# Reshaping a nanobody against a DeoR family regulator

The surface this nanobody covered lay toward the C-terminal end of its target, a DeoR family transcriptional regulator from Bacillota. It combined short helices, strand edges and loops, with hydrophobic side chains set among charged ones and exposed backbone.

The target sequence, possibly just one domain of the protein: MLPAERRQFILDELYRNKAVAVNELAQQLDVTPMTIRRDLQLLEENGLVEKSHGGAILTESLVKEATYHNRKLVHIEEKQRMAEAALPLIESSMSLYIDAGTTNYELAVVMAKRPWDDLTVVTNDLAIAQVLTSVSGIEVIMLGGHIDAESDSSCGVFATHMVKQMHFDISFLGTQAITPDWRIMTANSEKIDVKRACVAASDKNILLADHSKFKKHKLYYIFDMWLLDMVISDYCAEAAEQQLFEEHQITFIHV

The starting nanobody, 126 residues long: QVQLQESGGGLVQAGGSLRLSCAASGNVTYISTMGWYRQAPGKERELVASILLEHFTVYADSVKGRFTISRDNAKNTVYLQMNSLKPEDTAVYYCAARVKNYDSSTGYLVSVTVYWGQGTQVTVSS

Modelled complex:
Amino acid sequence: MLPAERRQFILDELYRNKAVAVNELAQQLDVTPMTIRRDLQLLEENGLVEKSHGGAILTESLVKEATYHNRKLVHIEEKQRMAEAALPLIESSMSLYIDAGTTNYELAVVMAKRPWDDLTVVTNDLAIAQVLTSVSGIEVIMLGGHIDAESDSSCGVFATHMVKQMHFDISFLGTQAITPDWRIMTANSEKIDVKRACVAASDKNILLADHSKFKKHKLYYIFDMWLLDMVISDYCAEAAEQQLFEEHQITFIHV
Amino acid sequence: QVQLQESGGGLVQAGGSLRLSCAASGNVTYISTMGWYRQAPGKERELVASILLEHFTVYADSVKGRFTISRDNAKNTVYLQMNSLKPEDTAVYYCAARVKNYDSSTGYLVSVTVYWGQGTQVTVSS
Repeated sequence: MLPAERRQFILDELYRNKAVAVNELAQQLDVTPMTIRRDLQLLEENGLVEKSHGGAILTESLVKEATYHNRKLVHIEEKQRMAEAALPLIESSMSLYIDAGTTNYELAVVMAKRPWDDLTVVTNDLAIAQVLTSVSGIEVIMLGGHIDAESDSSCGVFATHMVKQMHFDISFLGTQAITPDWRIMTANSEKIDVKRACVAASDKNILLADHSKFKKHKLYYIFDMWLLDMVISDYCAEAAEQQLFEEHQITFIHV
Repeated sequence: QVQLQESGGGLVQAGGSLRLSCAASGNVTYISTMGWYRQAPGKERELVASILLEHFTVYADSVKGRFTISRDNAKNTVYLQMNSLKPEDTAVYYCAARVKNYDSSTGYLVSVTVYWGQGTQVTVSS
């Protein structure tokens, strides 16, 4: 195994399991613990991991998000439960916006397991568009514009202009972070206006976000979570938080 | 400004039924979700059922299969049909309506206001 392949394996395990242990990795990869420590040091120097006692955890950043590939490996079971909870909300003949993200990708995967009648899906996510374009009864519209390489999604002024000419029955939104004071955040300023335009264009706005997005920060504010109609998540809200959701009349679906 | 008028509460024996209604008036154009909440003495207010427009309904686990929420958008009215009532259903029931506010110059959604009714007492005797 080449050193670069070994380091990618370590990253894949870290994203899958949230943490890695030096001795467990050394055993799995048939190398010395010192070899793994050196790999983790290099990954930490490149800002990809944060070293901990006997291992490493994922680095959190206000201005950077993990790549789309690595995010697909994280919280898969939780994302699948959220997707299954969202699927019954979709009816044939609807117009949908499906926002970029690996959580919404799992929604696209479960949608692809059955045929539809006259469903229209607009998305800015390359992988979602690819999954849905072969599904019977779905018309797919891919937003144009600048492609952000880290998210494999279109954003910016042209994507925003396209959305402003549209209307959706439902938008399924994603987020990189939800702050402790319930603000939806992004690391990429080009996503601000396209998300705001989608919310304005939709009758119903539904957020799919796993628990790891909660109580996090990113550099750019988009809007308060209270603007959304529904949140689907595995996040375990405390009693005071549930009361707050009820005061704002947010429909919170725990999965 | 939205005002909510609840009706249909009262006293009923266990196993009985009631139908609550809540009419919205005033500036009702951008009402999104309407719902019913309840608060028993000494307890936190909890969601009973909500309906987003006419399509999306959510029910508390404790009322699934017994309660049905419905909505008449032409009348801006939400209903709660409560069947097989239990003493545990005794509470003040509140109607709520969620109103979206848009910026007239940009068209963006900028805030949401939740309006609450005065509440109606439902008492289920054993």

All structures and effects on binding described here came from computer prediction, and none was measured. Residues are numbered sequentially along each chain, without an antibody numbering scheme. At each step, a script made substitutions in the template, meaning the best design up to that point.

## 1. Position 98

With R to H at position 98, in CDR3, the binder's predicted hold on the target was far weaker. The arginine had formed a salt bridge with target D229, hydrogen-bonded to the backbone of target W226 and L228, and met target Q249 through both packing and a backbone hydrogen bond. Histidine kept only the packing against Q249.

Being shorter and usually uncharged, it probably could not replace a positive group that served both a carboxylate and backbone carbonyls. New hydrogen bonds from binder Y37 and K100 did not compensate, and the starting design remained the template.

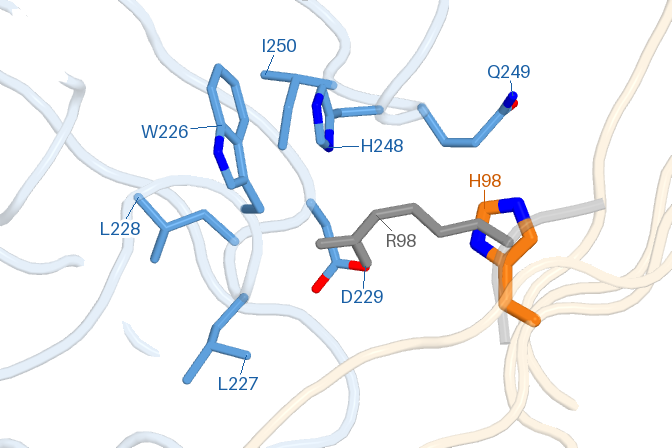
R to H at position 98 near target W226, L228, D229 and Q249, with the old side chain in gray, the new one in orange and target residues in blue. Throughout, dashed lines are the polar contacts of just the one model drawn; some don't hold up in repeat predictions, and the text doesn't count them.

## 2. Positions 33 and 98

Against the template, T to P at position 33 with R to L at position 98 was predicted to make a much poorer binder. The variant could not be placed reliably on the target, so its contacts were unknown.

Leucine offers none of arginine's side-chain hydrogen bonds or charge. Proline might also have strained CDR1, where the threonine had rested against target Q249. The two effects could not be separated, and neither substitution was kept.

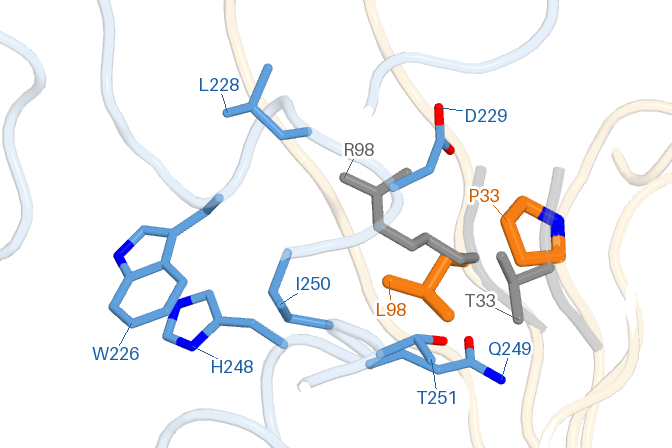
R to L at position 98 and T to P at position 33, overlaid on the earlier pose near target D229, Q249 and T251.

## 3. Positions 98 and 100

The model suggested that R to S at position 98 with K to L at position 100 left affinity far lower than before. Again, no trustworthy binding pose emerged.

In the template, binder K100 had joined R98 in pairing with target D229, and had also hydrogen-bonded to the backbone of target D203. Removing both positive charges plausibly left that aspartate without a partner. The pair was discarded.

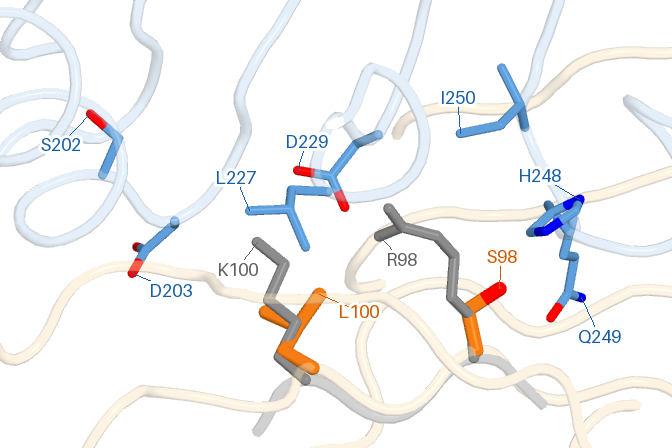
R to S at position 98 and K to L at position 100, overlaid on the earlier pose near target D203 and D229.

## 4. Positions 56 and 114

In the variant with F to L at position 56 and V to T at position 114, the computed hold was weaker. The leucine, in CDR2, still lay against target L89 and M230, though with a smaller side chain. The threonine, in CDR3, traded valine's packing against target H248 and Q249 for a hydrogen bond to Q249.

Either substitution could have cost nonpolar contact, and an exposed hydrogen bond often earns little because water competes for it. The template stayed as it was.

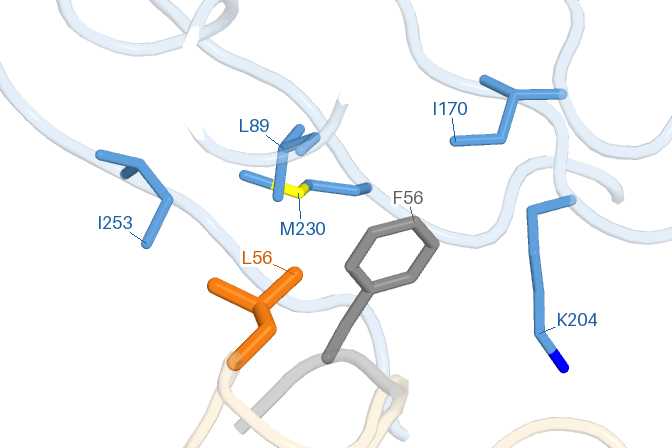
F to L at position 56 beside target L89, I170 and M230.

## 5. Position 111

Compared with the template, S to G at position 111 was predicted to bind about equally well. This CDR3 residue only grazed target L227 before and after, which suggested that the serine's hydroxyl contributed little. Serine was retained.

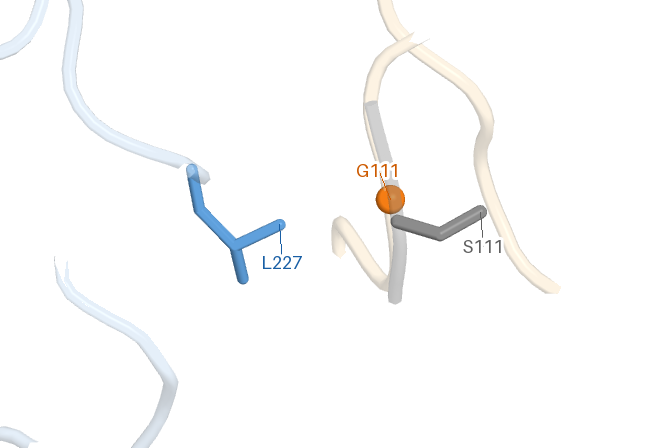
S to G at position 111 beside target L227.

## 6. Positions 30 and 105

The model put affinity higher after Y to N at position 30 and S to G at position 105. Neither site, in CDR1 and CDR3 respectively, made lasting contact with the target in either design.

The differences appeared elsewhere: binder S32 and L52 gained backbone hydrogen bonds to target K204, and binder H55 settled against target E91. Asparagine and glycine both tolerate unusual backbone angles, so the loops may have seated more comfortably, though neither substitution could be credited alone. This variant became the template.

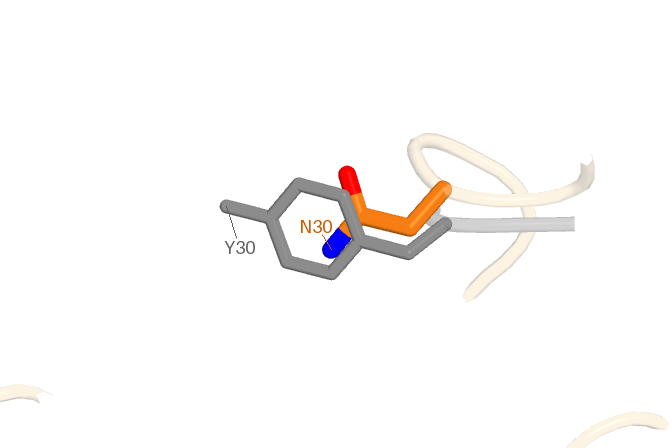
Y to N at position 30, with no target residue near enough to show.

## 7. Position 107

With G to Y at position 107, the predicted grip on the target was much weaker. Like the glycine, the tyrosine merely brushed target A200, so its ring found no real new surface to cover.

Meanwhile, binder S32 and L52 lost their backbone hydrogen bonds to target K204, and L52 lost contact with target D229. CDR3 may have needed glycine's flexibility here to position the rest of the binder. The glycine stayed.

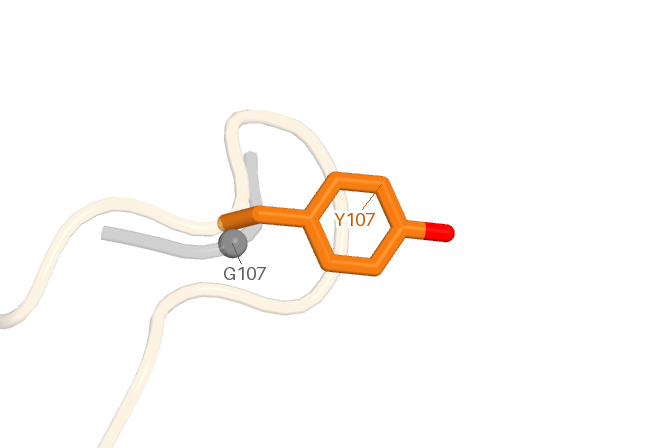
G to Y at position 107, with no target residue within drawing range.

## 8. Position 111

Relative to the template, S to D at position 111 was expected to give a poorer binder. Contact with target L227 remained marginal. Binder R98 gained a hydrogen bond to the backbone of L227 but lost one to that of target Q249, and binder L52 lost its bond to target K204.

Since glycine had been tolerated here, the likelier problem was adding a negative charge beside a leucine and near an acidic loop. The substitution was dropped.

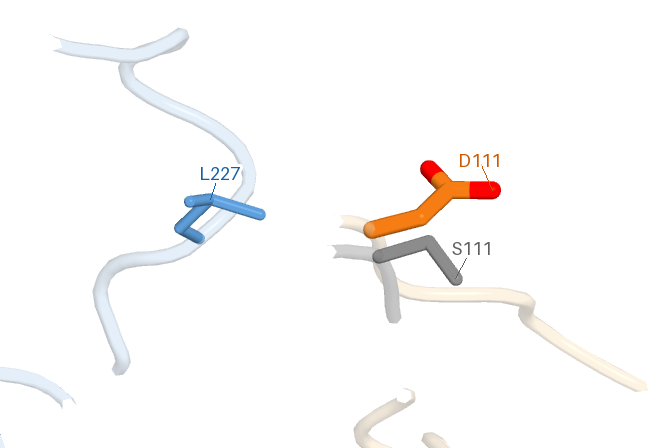
S to D at position 111 next to target L227.

## 9. Positions 108 and 109

According to the model, Y to S at position 108 with L to F at position 109 lowered affinity sharply. The tyrosine had stretched across target K164, R196 and A197, while serine only skimmed target A200. The phenylalanine kept leucine's contacts with target V199 and L227 and added A200.

Aromatic rings sit well along the long side chains of lysine and arginine, so losing the tyrosine was a plausible cause, though the bulkier F109 might have contributed. The backbone hydrogen bonds to target K204 also vanished. Neither substitution went forward.

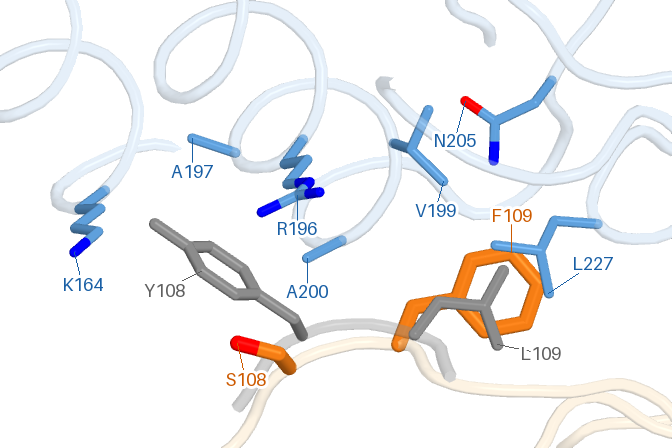
Y to S at position 108 and L to F at position 109 among target K164, R196, A197, V199 and L227.

## 10. Positions 102 and 108

In the variant with Y to N at position 102 and Y to L at position 108, the modelled hold was far weaker. Position 102 lost its faint contact with target A200. Leucine at 108 hardly reached target R196 and left K164 and A197 uncovered, and the backbone bonds to target K204 were lost again.

This hinted that position 108 needed a broad ring as well as hydrophobicity, although the second substitution clouded the comparison. Both tyrosines were kept.

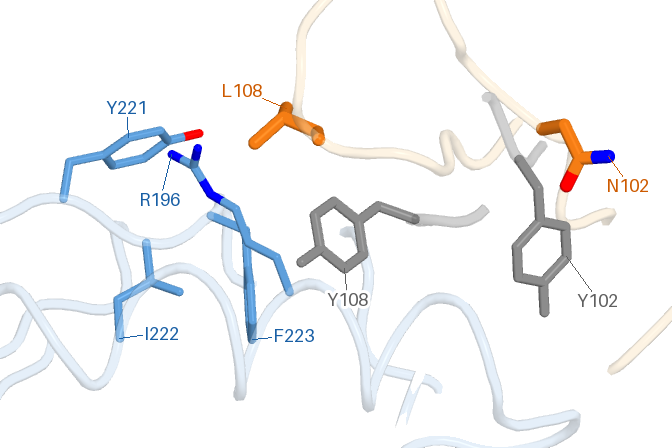
Y to L at position 108 and Y to N at position 102 near target R196, Y221 and F223, with the old binder overlaid on the new pose.

## 11. Positions 96 and 109

Set against the template, A to H at position 96 with L to I at position 109 was predicted to bind much more poorly. Alanine had made a backbone hydrogen bond with target Q249, and histidine both bonded to and leaned against that residue. Isoleucine still met target V199 and L227, and added A200.

These local contacts did not explain the drop. Binder L52 and R98 lost backbone hydrogen bonds to target K204 and Q249 respectively, perhaps because the new shapes shifted the fit. The template was unchanged.

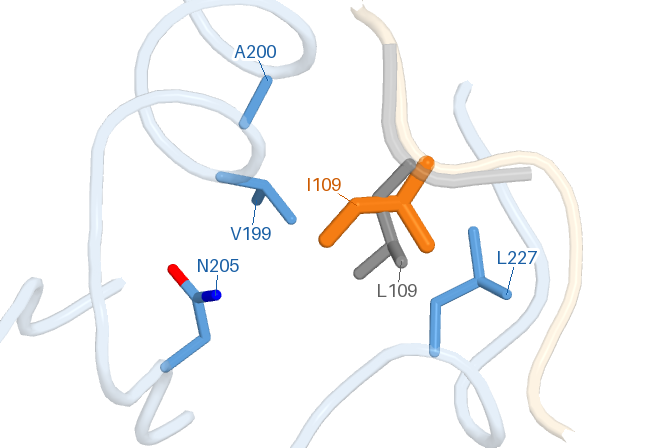
L to I at position 109 near target V199, A200 and L227.

## 12. Positions 29 and 114

The model indicated that T to S at position 29 with V to I at position 114 raised affinity. Position 29, in CDR1, stayed clear of the target. Isoleucine lay against target H248 and Q249, as valine had, while binder R98 gave up a backbone hydrogen bond with Q249.

The extra methylene may have filled the space more snugly, but the serine's share was unknown. Both substitutions entered the template.

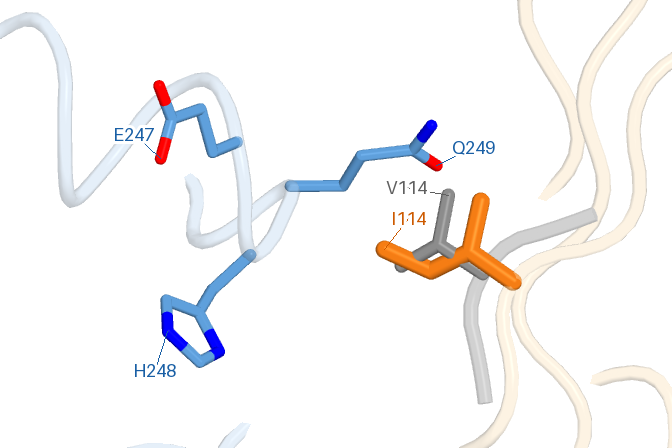
V to I at position 114 beside target E247, H248 and Q249.

## 13. Position 57

With T to S at position 57, the predicted hold was stronger. Neither residue made persistent contact with the target, but binder L53 now reached target I170, and binder Y102 rested on target A200.

The effect seemed indirect: removing a branched side chain may have let CDR2 settle closer. This variant became the template.

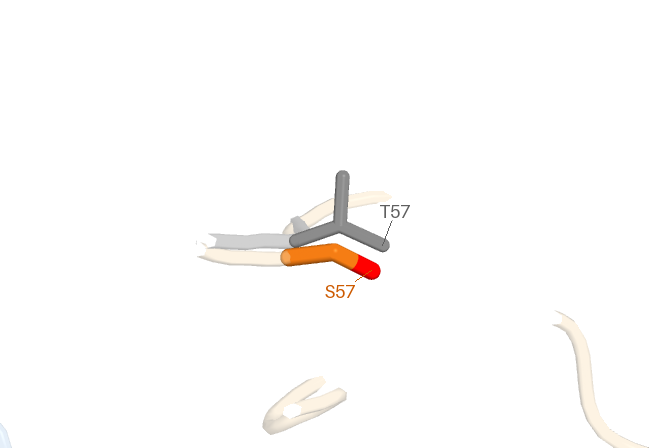
T to S at position 57, with no target residue close enough to appear.

## 14. Positions 52 and 108

Against the template, L to Q at position 52 with Y to N at position 108 was predicted to produce a far poorer binder. Glutamine hydrogen-bonded to target K204 but gave up leucine's backbone bond there and its packing against target D229 and M230. Asparagine only grazed target R196 and A200.

Neighboring binder L53 also came away from target L89 and I170. Polar amides probably covered both patches poorly, and the pair was rejected.

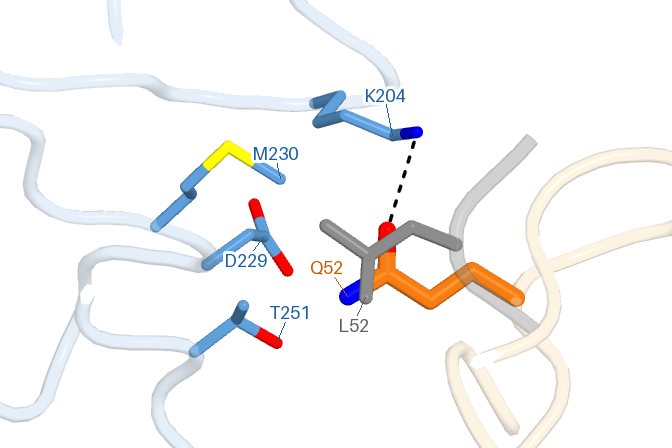
L to Q at position 52 near target K204, D229 and M230.

## 15. Position 32

The model suggested that S to Y at position 32 left affinity much lower. The tyrosine, in CDR1, preserved the backbone hydrogen bond to target K204 and added packing against target D203.

The contacts alone did not account for this. A large ring may have crowded the polar area around target D203 and D229, where binder K100 also sat. Serine was retained.

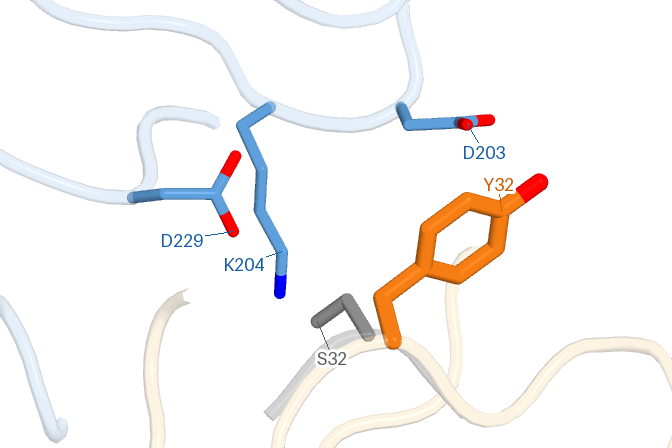
S to Y at position 32 near target D203, K204 and D229.

## What this target wanted

The best design overall came from step 13: QVQLQESGGGLVQAGGSLRLSCAASGNVSNISTMGWYRQAPGKERELVASILLEHFSVYADSVKGRFTISRDNAKNTVYLQMNSLKPEDTAVYYCAARVKNYDSGTGYLVSVTIYWGQGTQVTVSS

It carried T to S at positions 29 and 57, Y to N at position 30, S to G at position 105 and V to I at position 114. It was predicted to bind far better than the starting nanobody, with a confidently modelled interface.

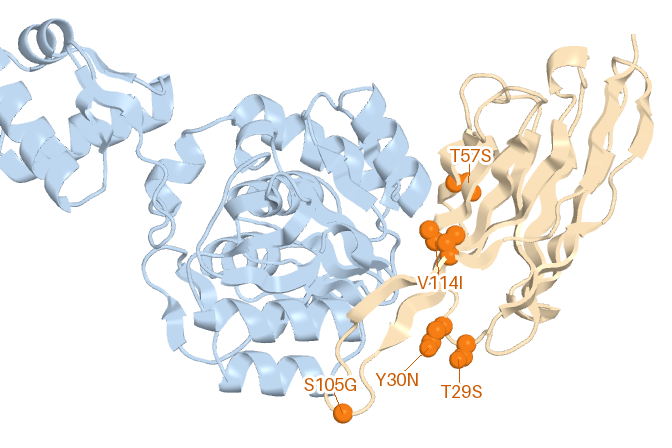
The final complex, with the target in pale blue, the binder in pale orange and side chains that differ from the start as orange spheres.

The predictions favored a positively charged center. Binder R98 paired with target D229 and bonded to the surrounding backbone, and even histidine could not replace it. Binder K100 shared that aspartate, though it was never changed alone.

Around this center, they favored nonpolar cover: binder L52, L53 and F56 over target L89, I170 and M230, binder L109 and V112 around target L227, and isoleucine at 114 against target H248 and Q249. Every variant lacking binder Y108, the ring across target K164, R196 and A197, fared much worse, although each carried a second substitution. Backbone hydrogen bonds from binder S32 and L52 to target K204 accompanied the better designs.

The predictions argued against bulky rings at binder positions 32 and 107, a negative charge at 111, and trading packing for polar side chains. The gains came from modest substitutions, mostly at loop positions that did not touch the target.